The target is the ubiquinone biosynthesis protein COQ4 from Lacibacter.

Target sequence: MIQLLKKLRSNILVLLTHTVALPVLKIVRRKKKFPYSMEQLSALPFETVGNELWQLLNAHSIRLLPYYERHDIKHVVLDYPFTDEGEVSLQFFMLANGRVSFPVLATVIYGLVTMPEYYSSFRNAYQRGKEASDLSSLDWFAIMQQPLAEVRYQYSLAK

Starting binder sequence: SEEEERLRRQQRMPFRMMDEFDEAEQEGDLSEETRRLIFSLMFFVFFQMISLRIDILIVEAEQ

Every structure and outcome here is computed, not measured: each effect reflects how a prediction of the complex rates the interface.

## Variant 1: Q10E

With Q10E, predicted binding is essentially unchanged. The binder's Gln10, in helix 1, only grazes the target's His18, and the glutamate rests against Val14 instead. The added charge finds no salt-bridge partner, which may be why it matters little. The starting design remains the reference, the best design so far and the base for the next swaps.

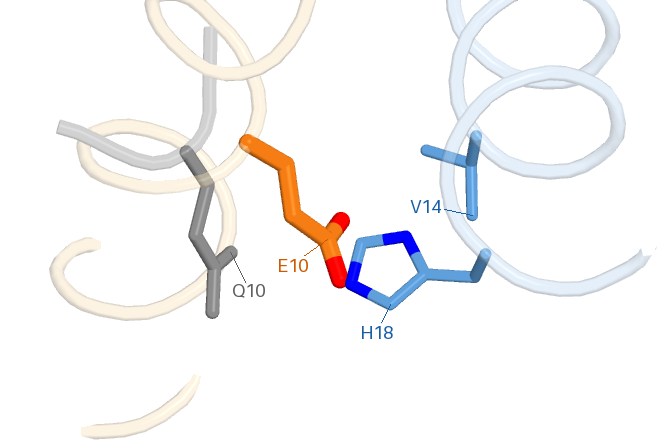
Q10E near the target's Val14 and His18, with the old side chain in gray, the new one in orange and target residues in blue. Each close-up shows one of several predicted models, with close polar atoms joined by dashes; the discussion ignores those that don't recur across predictions.

## Variant 2: F43L, F44L, I50E, R53Y

These helix 2 swaps give a far poorer predicted binder and are dropped. The model cannot place the variant reliably, so only the old contacts offer clues. The binder's Phe43, Phe44 and Ile50 lie against the target's Phe102, Leu16 and Tyr110, respectively, and binder Arg53 pairs with target Glu117. Shrinking the aromatics, putting a charge on a hydrophobic surface and removing a salt bridge could each contribute.

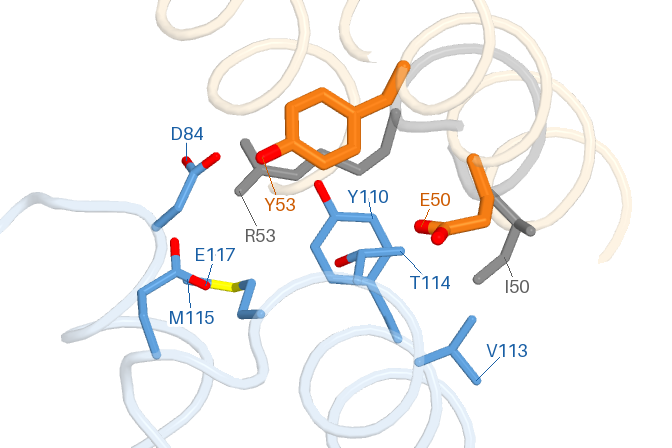
R53Y and I50E, laid onto the reference pose, near the target's Tyr110, Thr114 and Glu117.

## Variant 3: Q11L

Predicted affinity increases greatly with Q11L. The binder's Gln11 has no lasting contact with the target, and the leucine only brushes the target's Asp84 and Tyr110, too little to explain the gain directly. Nearby, binder Arg8 gains a salt bridge to target Asp84, and binder Phe15 reaches target Val88. Leucine favors helices and may help this stretch settle into place. This variant becomes the reference.

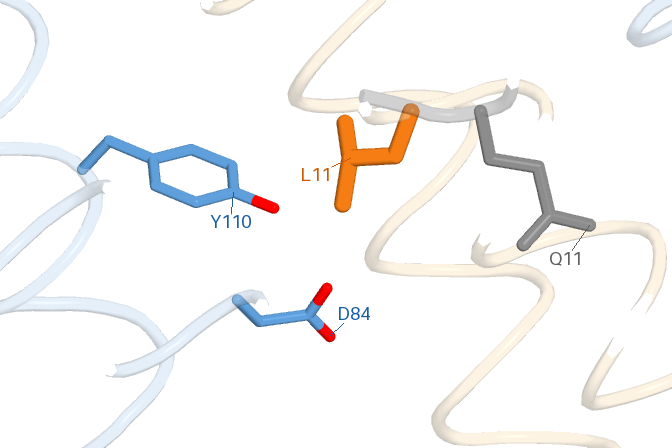
Q11L beside the target's Asp84 and Tyr110.

## Variant 4: M13N, L37M, F43W, S51T

By the model, this variant is about as likely to bind as the reference, which stays. The binder's Met13 lies against the target's His18, Leu65 and Tyr68, while the shorter asparagine just reaches Tyr68. In helix 2, Met37 keeps the contact with target Val24, Trp43 sits more fully on target Phe102, and Thr51 trades a hydrogen bond to target Arg9 for packing against it and Leu13. Losses and gains may cancel.

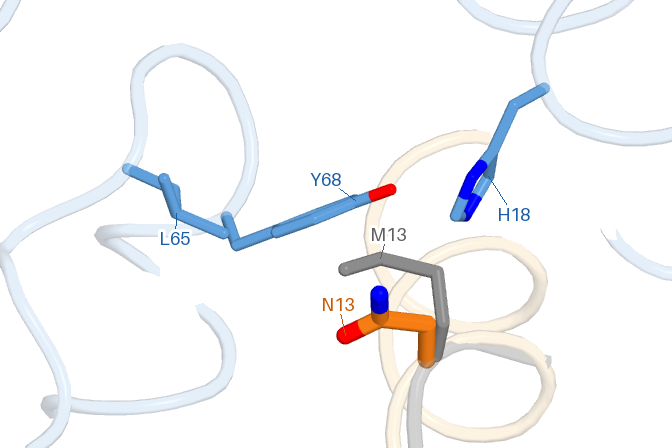
M13N with the target's His18, Leu65 and Tyr68.

## Variant 5: F39M, D55W

Computed binding goes down with F39M and D55W, and neither is kept. At binder position 39, methionine meets the target's Phe102 as phenylalanine did, though without a ring. The binder's Asp55 forms a salt bridge with the target's Arg9, whereas tryptophan merely lies against Arg9 and Lys6. An acid probably suits this basic patch better, but the two swaps are not tested apart.

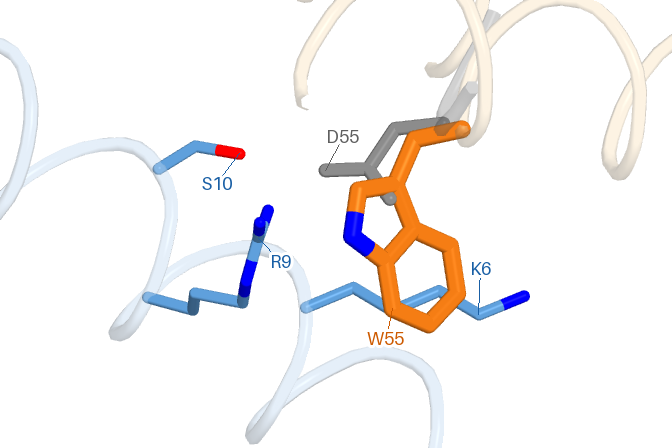
D55W with the target's Lys6, Arg9 and Ser10.

## Variant 6: R6H, F15M, E23K, I56T

This variant is predicted to bind much worse and is set aside. The binder's Phe15 fits among the target's Asp84, Glu87, Val88, Thr107 and Tyr110, and methionine retains only Glu87. Binder Glu23 pairs with the target's Lys74 and Arg99; lysine gives up those bridges and brings a positive charge up to target Arg29 and Arg70. Binder positions 6 and 56 have little or no contact, making F15M and E23K the likelier causes.

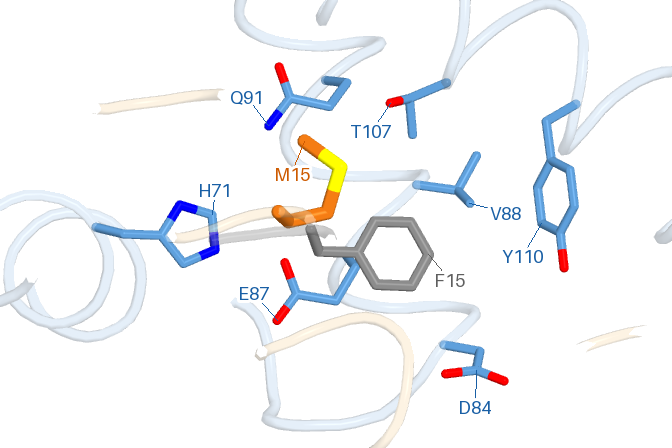
F15M among the target's Asp84, Glu87, Val88, Thr107 and Tyr110.

## Variant 7: R6K, D19E

Together, R6K and D19E decrease predicted affinity, so the reference stands. Binder position 6 has no stable contact with either side chain. At binder position 19, glutamate keeps the salt bridge to the target's Lys74 but hydrogen-bonds to Gln91 in place of His71. Binder Phe15 also loses target Tyr110, and binder Glu23 its packing on target Lys74. The longer acid may crowd a site that aspartate already fits.

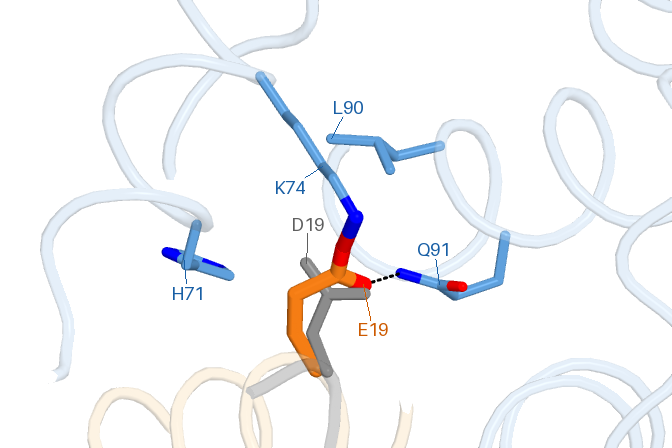
D19E with the target's His71, Lys74 and Gln91.

## Variant 8: R12V, S51Y

R12V with S51Y leaves computed binding about level, and the pair is not adopted. The binder's Arg12 only skims the target's His60, Ile62 and Phe82, while valine nestles against Phe82 and Thr83. Binder Tyr51 lies along the target's Arg9 without the hydrogen bond that serine made. Either both positions are tolerant or the changes offset each other.

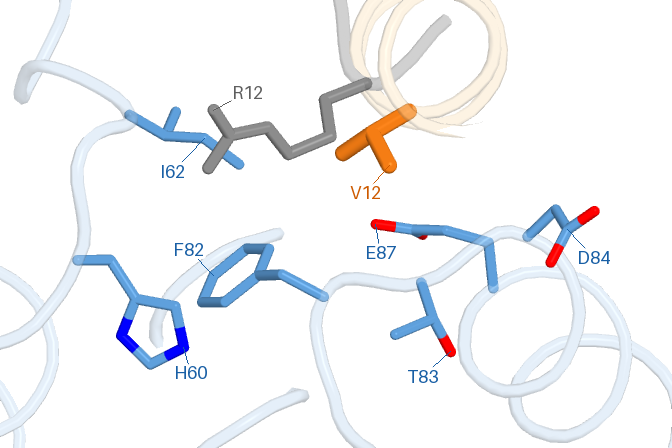
R12V near the target's His60, Ile62, Phe82 and Thr83.

## Variant 9: R16I

R16I makes a poorer predicted binder and is not kept. The binder's Arg16 runs along the target's Leu65, Tyr68 and His71 and ends in a salt bridge with Asp72. Isoleucine keeps Tyr68 and His71 but loses the rest, and binder Glu20 loses its hold on the target's Tyr67, Tyr68 and Arg70 backbone. The site appears to favor a long side chain with a polar tip that can reach target Asp72.

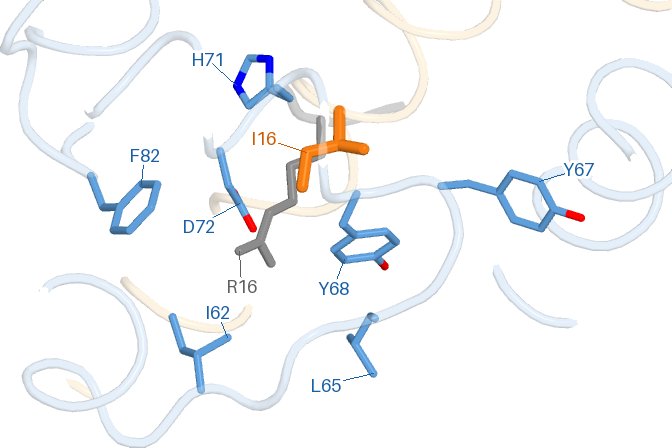
R16I with the target's Leu65, Tyr68, His71 and Asp72.

## Variant 10: R16Y, M17I

Predicted affinity holds about steady with R16Y and M17I, leaving the reference in place. At binder position 16, tyrosine lies against the target's Tyr68 and His71 and replaces the salt bridge to Asp72 with a hydrogen bond. The binder's Met17 rests on the target's Thr17, Ala21 and Tyr68, but the shorter, branched isoleucine has only a light touch on Thr17 and Ala21. That loss could hide a benefit from the tyrosine.

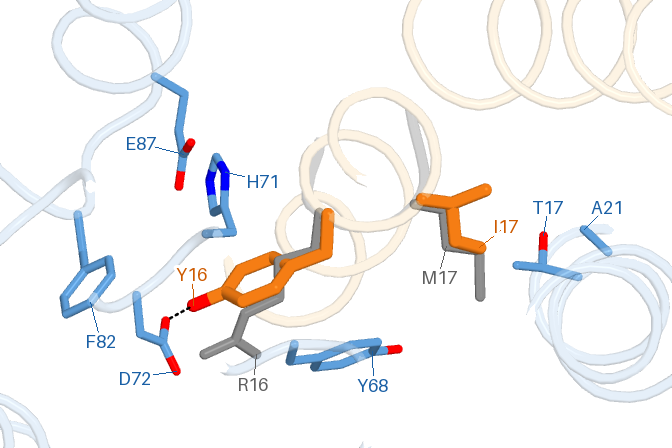
R16Y and M17I with the target's Thr17, Ala21, Tyr68, His71 and Asp72.

## Variant 11: L30W, Q48F

The variant carrying L30W and Q48F is predicted to bind about as well as the reference and does not replace it. In the binder's loop, tryptophan meets the target's Val28 just as Leu30 did. In helix 2, Phe48 extends glutamine's contact with the target's Leu13 to Arg9, Ile12 and Leu16. Binder Glu27 meanwhile loses its bridge to target Arg29. Covering more hydrophobic surface brings no net gain here.

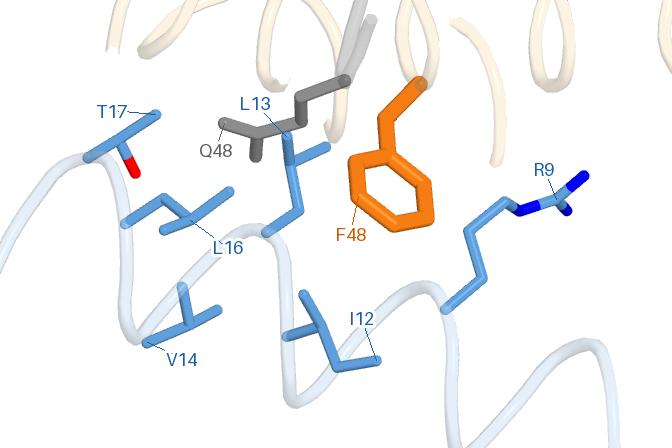
Q48F with the target's Arg9, Ile12, Leu13 and Leu16.

## Variant 12: R16Y, Q26H

Computed binding goes up with R16Y and Q26H, and this variant becomes the reference. The binder's Tyr16 keeps arginine's packing on the target's Leu65, Tyr68 and His71 and hydrogen-bonds to Asp72, so it plausibly offers the reach and polar tip that isoleucine lacked. Binder His26 lies on the target's Arg99, as glutamine did. The difference from variant 10 could come from adding His26, keeping Met17, or both.

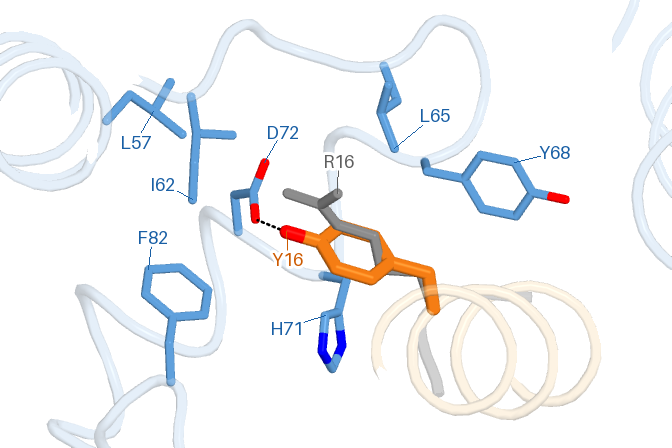
R16Y with the target's Leu65, Tyr68, His71 and Asp72.

## Variant 13: M13Y, F21R, E25R, L37I

By the model, this variant is far less likely to bind, and it is discarded. It has no dependable bound structure. In the reference, binder Phe21 sits on the target's Ala21, Val24 and Leu25, a hydrophobic patch poorly suited to a charged arginine. That is a plausible cause, though unproven. Binder Met13 touches target Tyr68, while binder Glu25 and Leu37 make only glancing contacts.

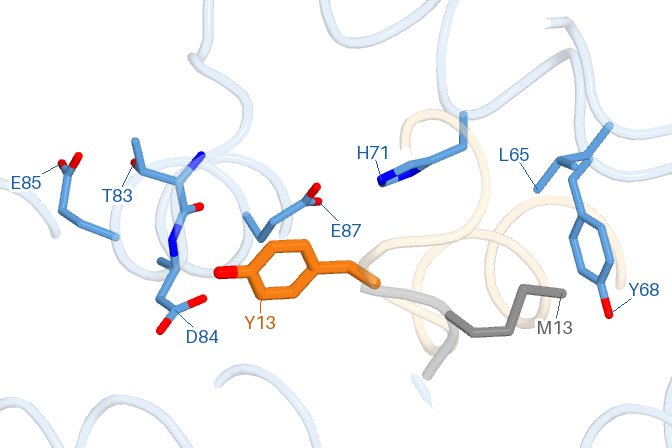
M13Y, laid onto the reference pose, near the target's Leu65, Tyr68 and His71.

## Variant 14: E25T

Predicted affinity decreases with E25T, so the swap is dropped. The binder's Glu25 just brushes the target's Ser101 and Pro103, and threonine makes no lasting contact. Elsewhere, binder Met13, Tyr16 and Met18 lose the target's Tyr68, Leu65 and Ala106, respectively. The contacts at position 25 hardly explain this; threonine's weaker preference for helices may unsettle helix 1.

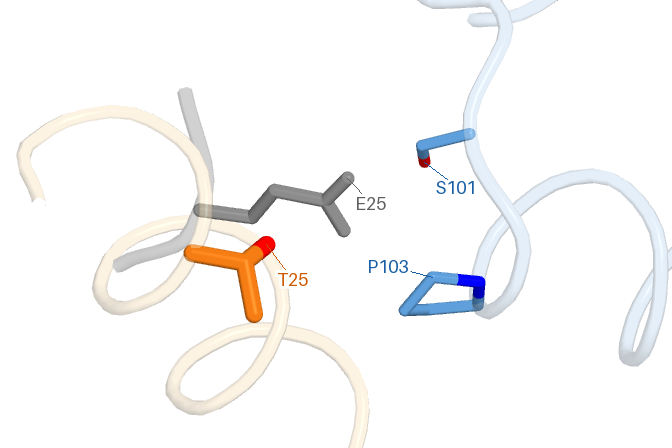
E25T near the target's Ser101 and Pro103.

## Variant 15: D22A, E27D, L41F, M42L

These swaps give a better predicted binder, which becomes the reference. Binder Ala22 gives up aspartate's salt bridge to the target's Arg99 and hydrogen bond to Ser101, and sits on Pro103. Binder Asp27 keeps the bridge to target Arg29 but not those to Lys32 and Arg70, although binder Asp29 now meets target Arg29 too.

In helix 2, Phe41 covers the target's Leu16 and Val20, where leucine met Val20 and Ala21, and Leu42 lies on target Pro103, where methionine met Phe102. Closer hydrophobic packing may outweigh the lost polar bonds, but no swap can be credited alone.

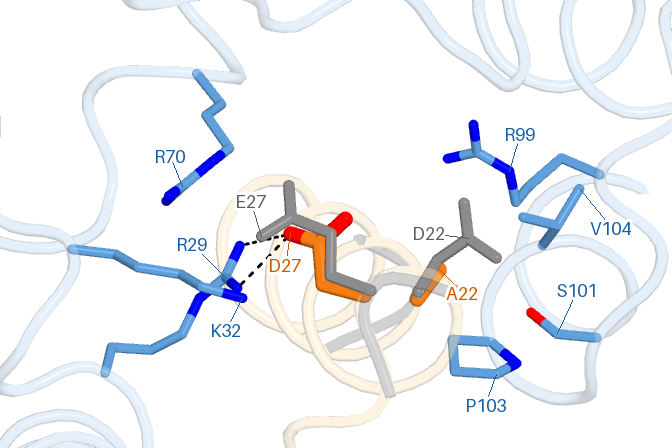
D22A and E27D with the target's Arg29, Lys32, Arg70, Arg99, Ser101 and Pro103.

## Variant 16: L11Y

With L11Y, the design is predicted to bind worse, and leucine stays. The binder's Leu11 lightly touches the target's Asp84 and Tyr110, whereas tyrosine lies against Ser10. The salt bridge from binder Arg8 to target Asp84, which arrived with Leu11, disappears, as does the hydrogen bond from binder Gln10 to target Ser10. Given that glutamine also fares worse here, a medium-sized aliphatic side chain seems to seat the helix best.

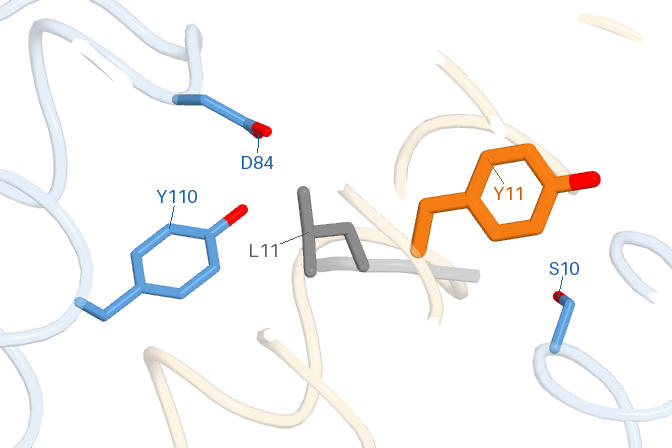
L11Y with the target's Ser10, Asp84 and Tyr110.

## Variant 17: Q10E, Y16R, F21P, Q48R

Computed binding goes down sharply with this set, and none of it is kept. No reliable placement emerges. Proline at binder position 21 removes the ring covering the target's Ala21, Val24 and Leu25 and probably kinks helix 1. Q48R puts a charge where glutamine met target Leu13. Q10E was neutral earlier and Y16R restores the starting residue, so these seem lesser suspects, although both replace residues that hydrogen-bond to the target.

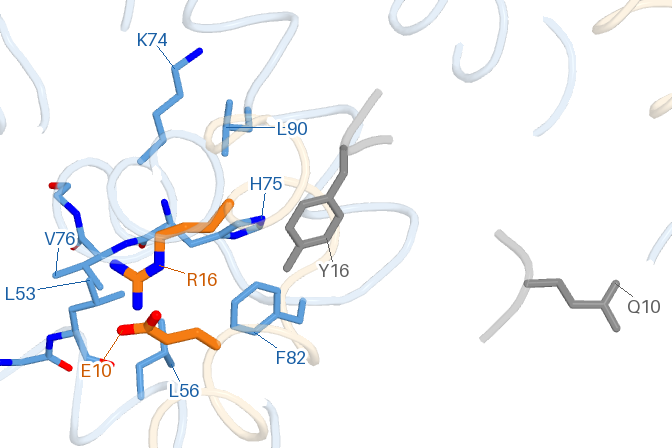
Y16R and Q10E, laid onto the reference pose, with target residues including Lys74, His75 and Phe82.

## Variant 18: R12M, D19E, L30A, F41E

This variant is a much poorer predicted binder, and the reference holds. Binder Glu41 puts a charge against the target's Val20 and loses phenylalanine's contact with Leu16. Binder Glu19 keeps the bonds to target His71 and Lys74, but loses Gln91 and comes close to the like-charged Glu87. Binder Ala30 no longer reaches target Val28. Binder Met12 gains packing on the target's Phe82, Thr83 and Glu87, apparently too little to compensate.

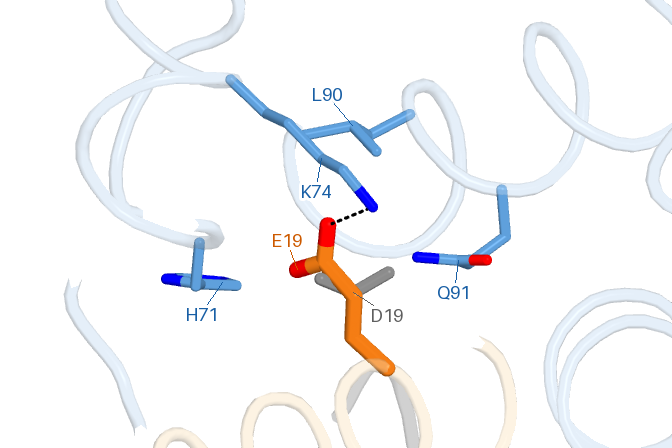
D19E with the target's His71, Lys74 and Gln91.

## The final design

The best design is variant 15, carrying Q11L, R16Y, D22A, Q26H, E27D, L41F and M42L. It is predicted to bind far better than the start, with a confidently modelled interface.

Final binder sequence: SEEEERLRRQLRMPFYMMDEFAEAEHDGDLSEETRRLIFSFLFFVFFQMISLRIDILIVEAEQ

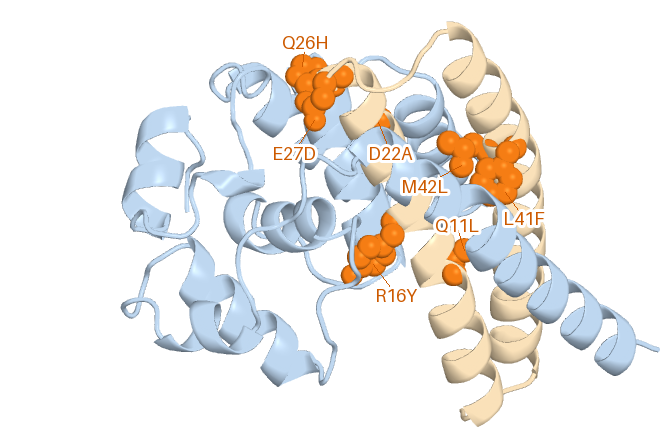
The whole final complex, with the target in pale blue, the binder in pale orange and side chains that differ from the start as orange spheres.

## What the target wants

On helix 1, the predictions favor leucine at binder position 11 and glutamate over threonine at 25, both supported by single swaps despite little direct contact. Position 16 does best with a long side chain, tyrosine or arginine, that lies along the target's Tyr68 and His71 and bonds to Asp72.

The remaining preferences are inferred from combined swaps and modelled contacts. Binder Phe15 fills the site between the target's Glu87 and Tyr110, and binder Phe21 covers the target's Ala21, Val24 and Leu25. Helix 2 presents hydrophobic side chains: positions 41 and 44 toward target Leu16, 39, 42 and 43 toward target Phe102 and Pro103, and 50 toward target Tyr110. Acids at binder positions 19, 20, 23, 27 and 55 answer the target's Lys74, Arg70, Arg99, Arg29 and Arg9, while binder Arg8 and Arg53 pair with the target's Asp84 and Glu117. Not every salt bridge seems necessary, since the best design has alanine at position 22.

The predictions argue against charges at binder positions 21, 41 and 50, proline within helix 1, a smaller side chain at 15, a positive charge at 23, loss of the acid at 55 and lengthening of Asp19. Extra bulk at positions 30, 43, 48 and 51 appears tolerated but brings no computed gain in the combinations tried.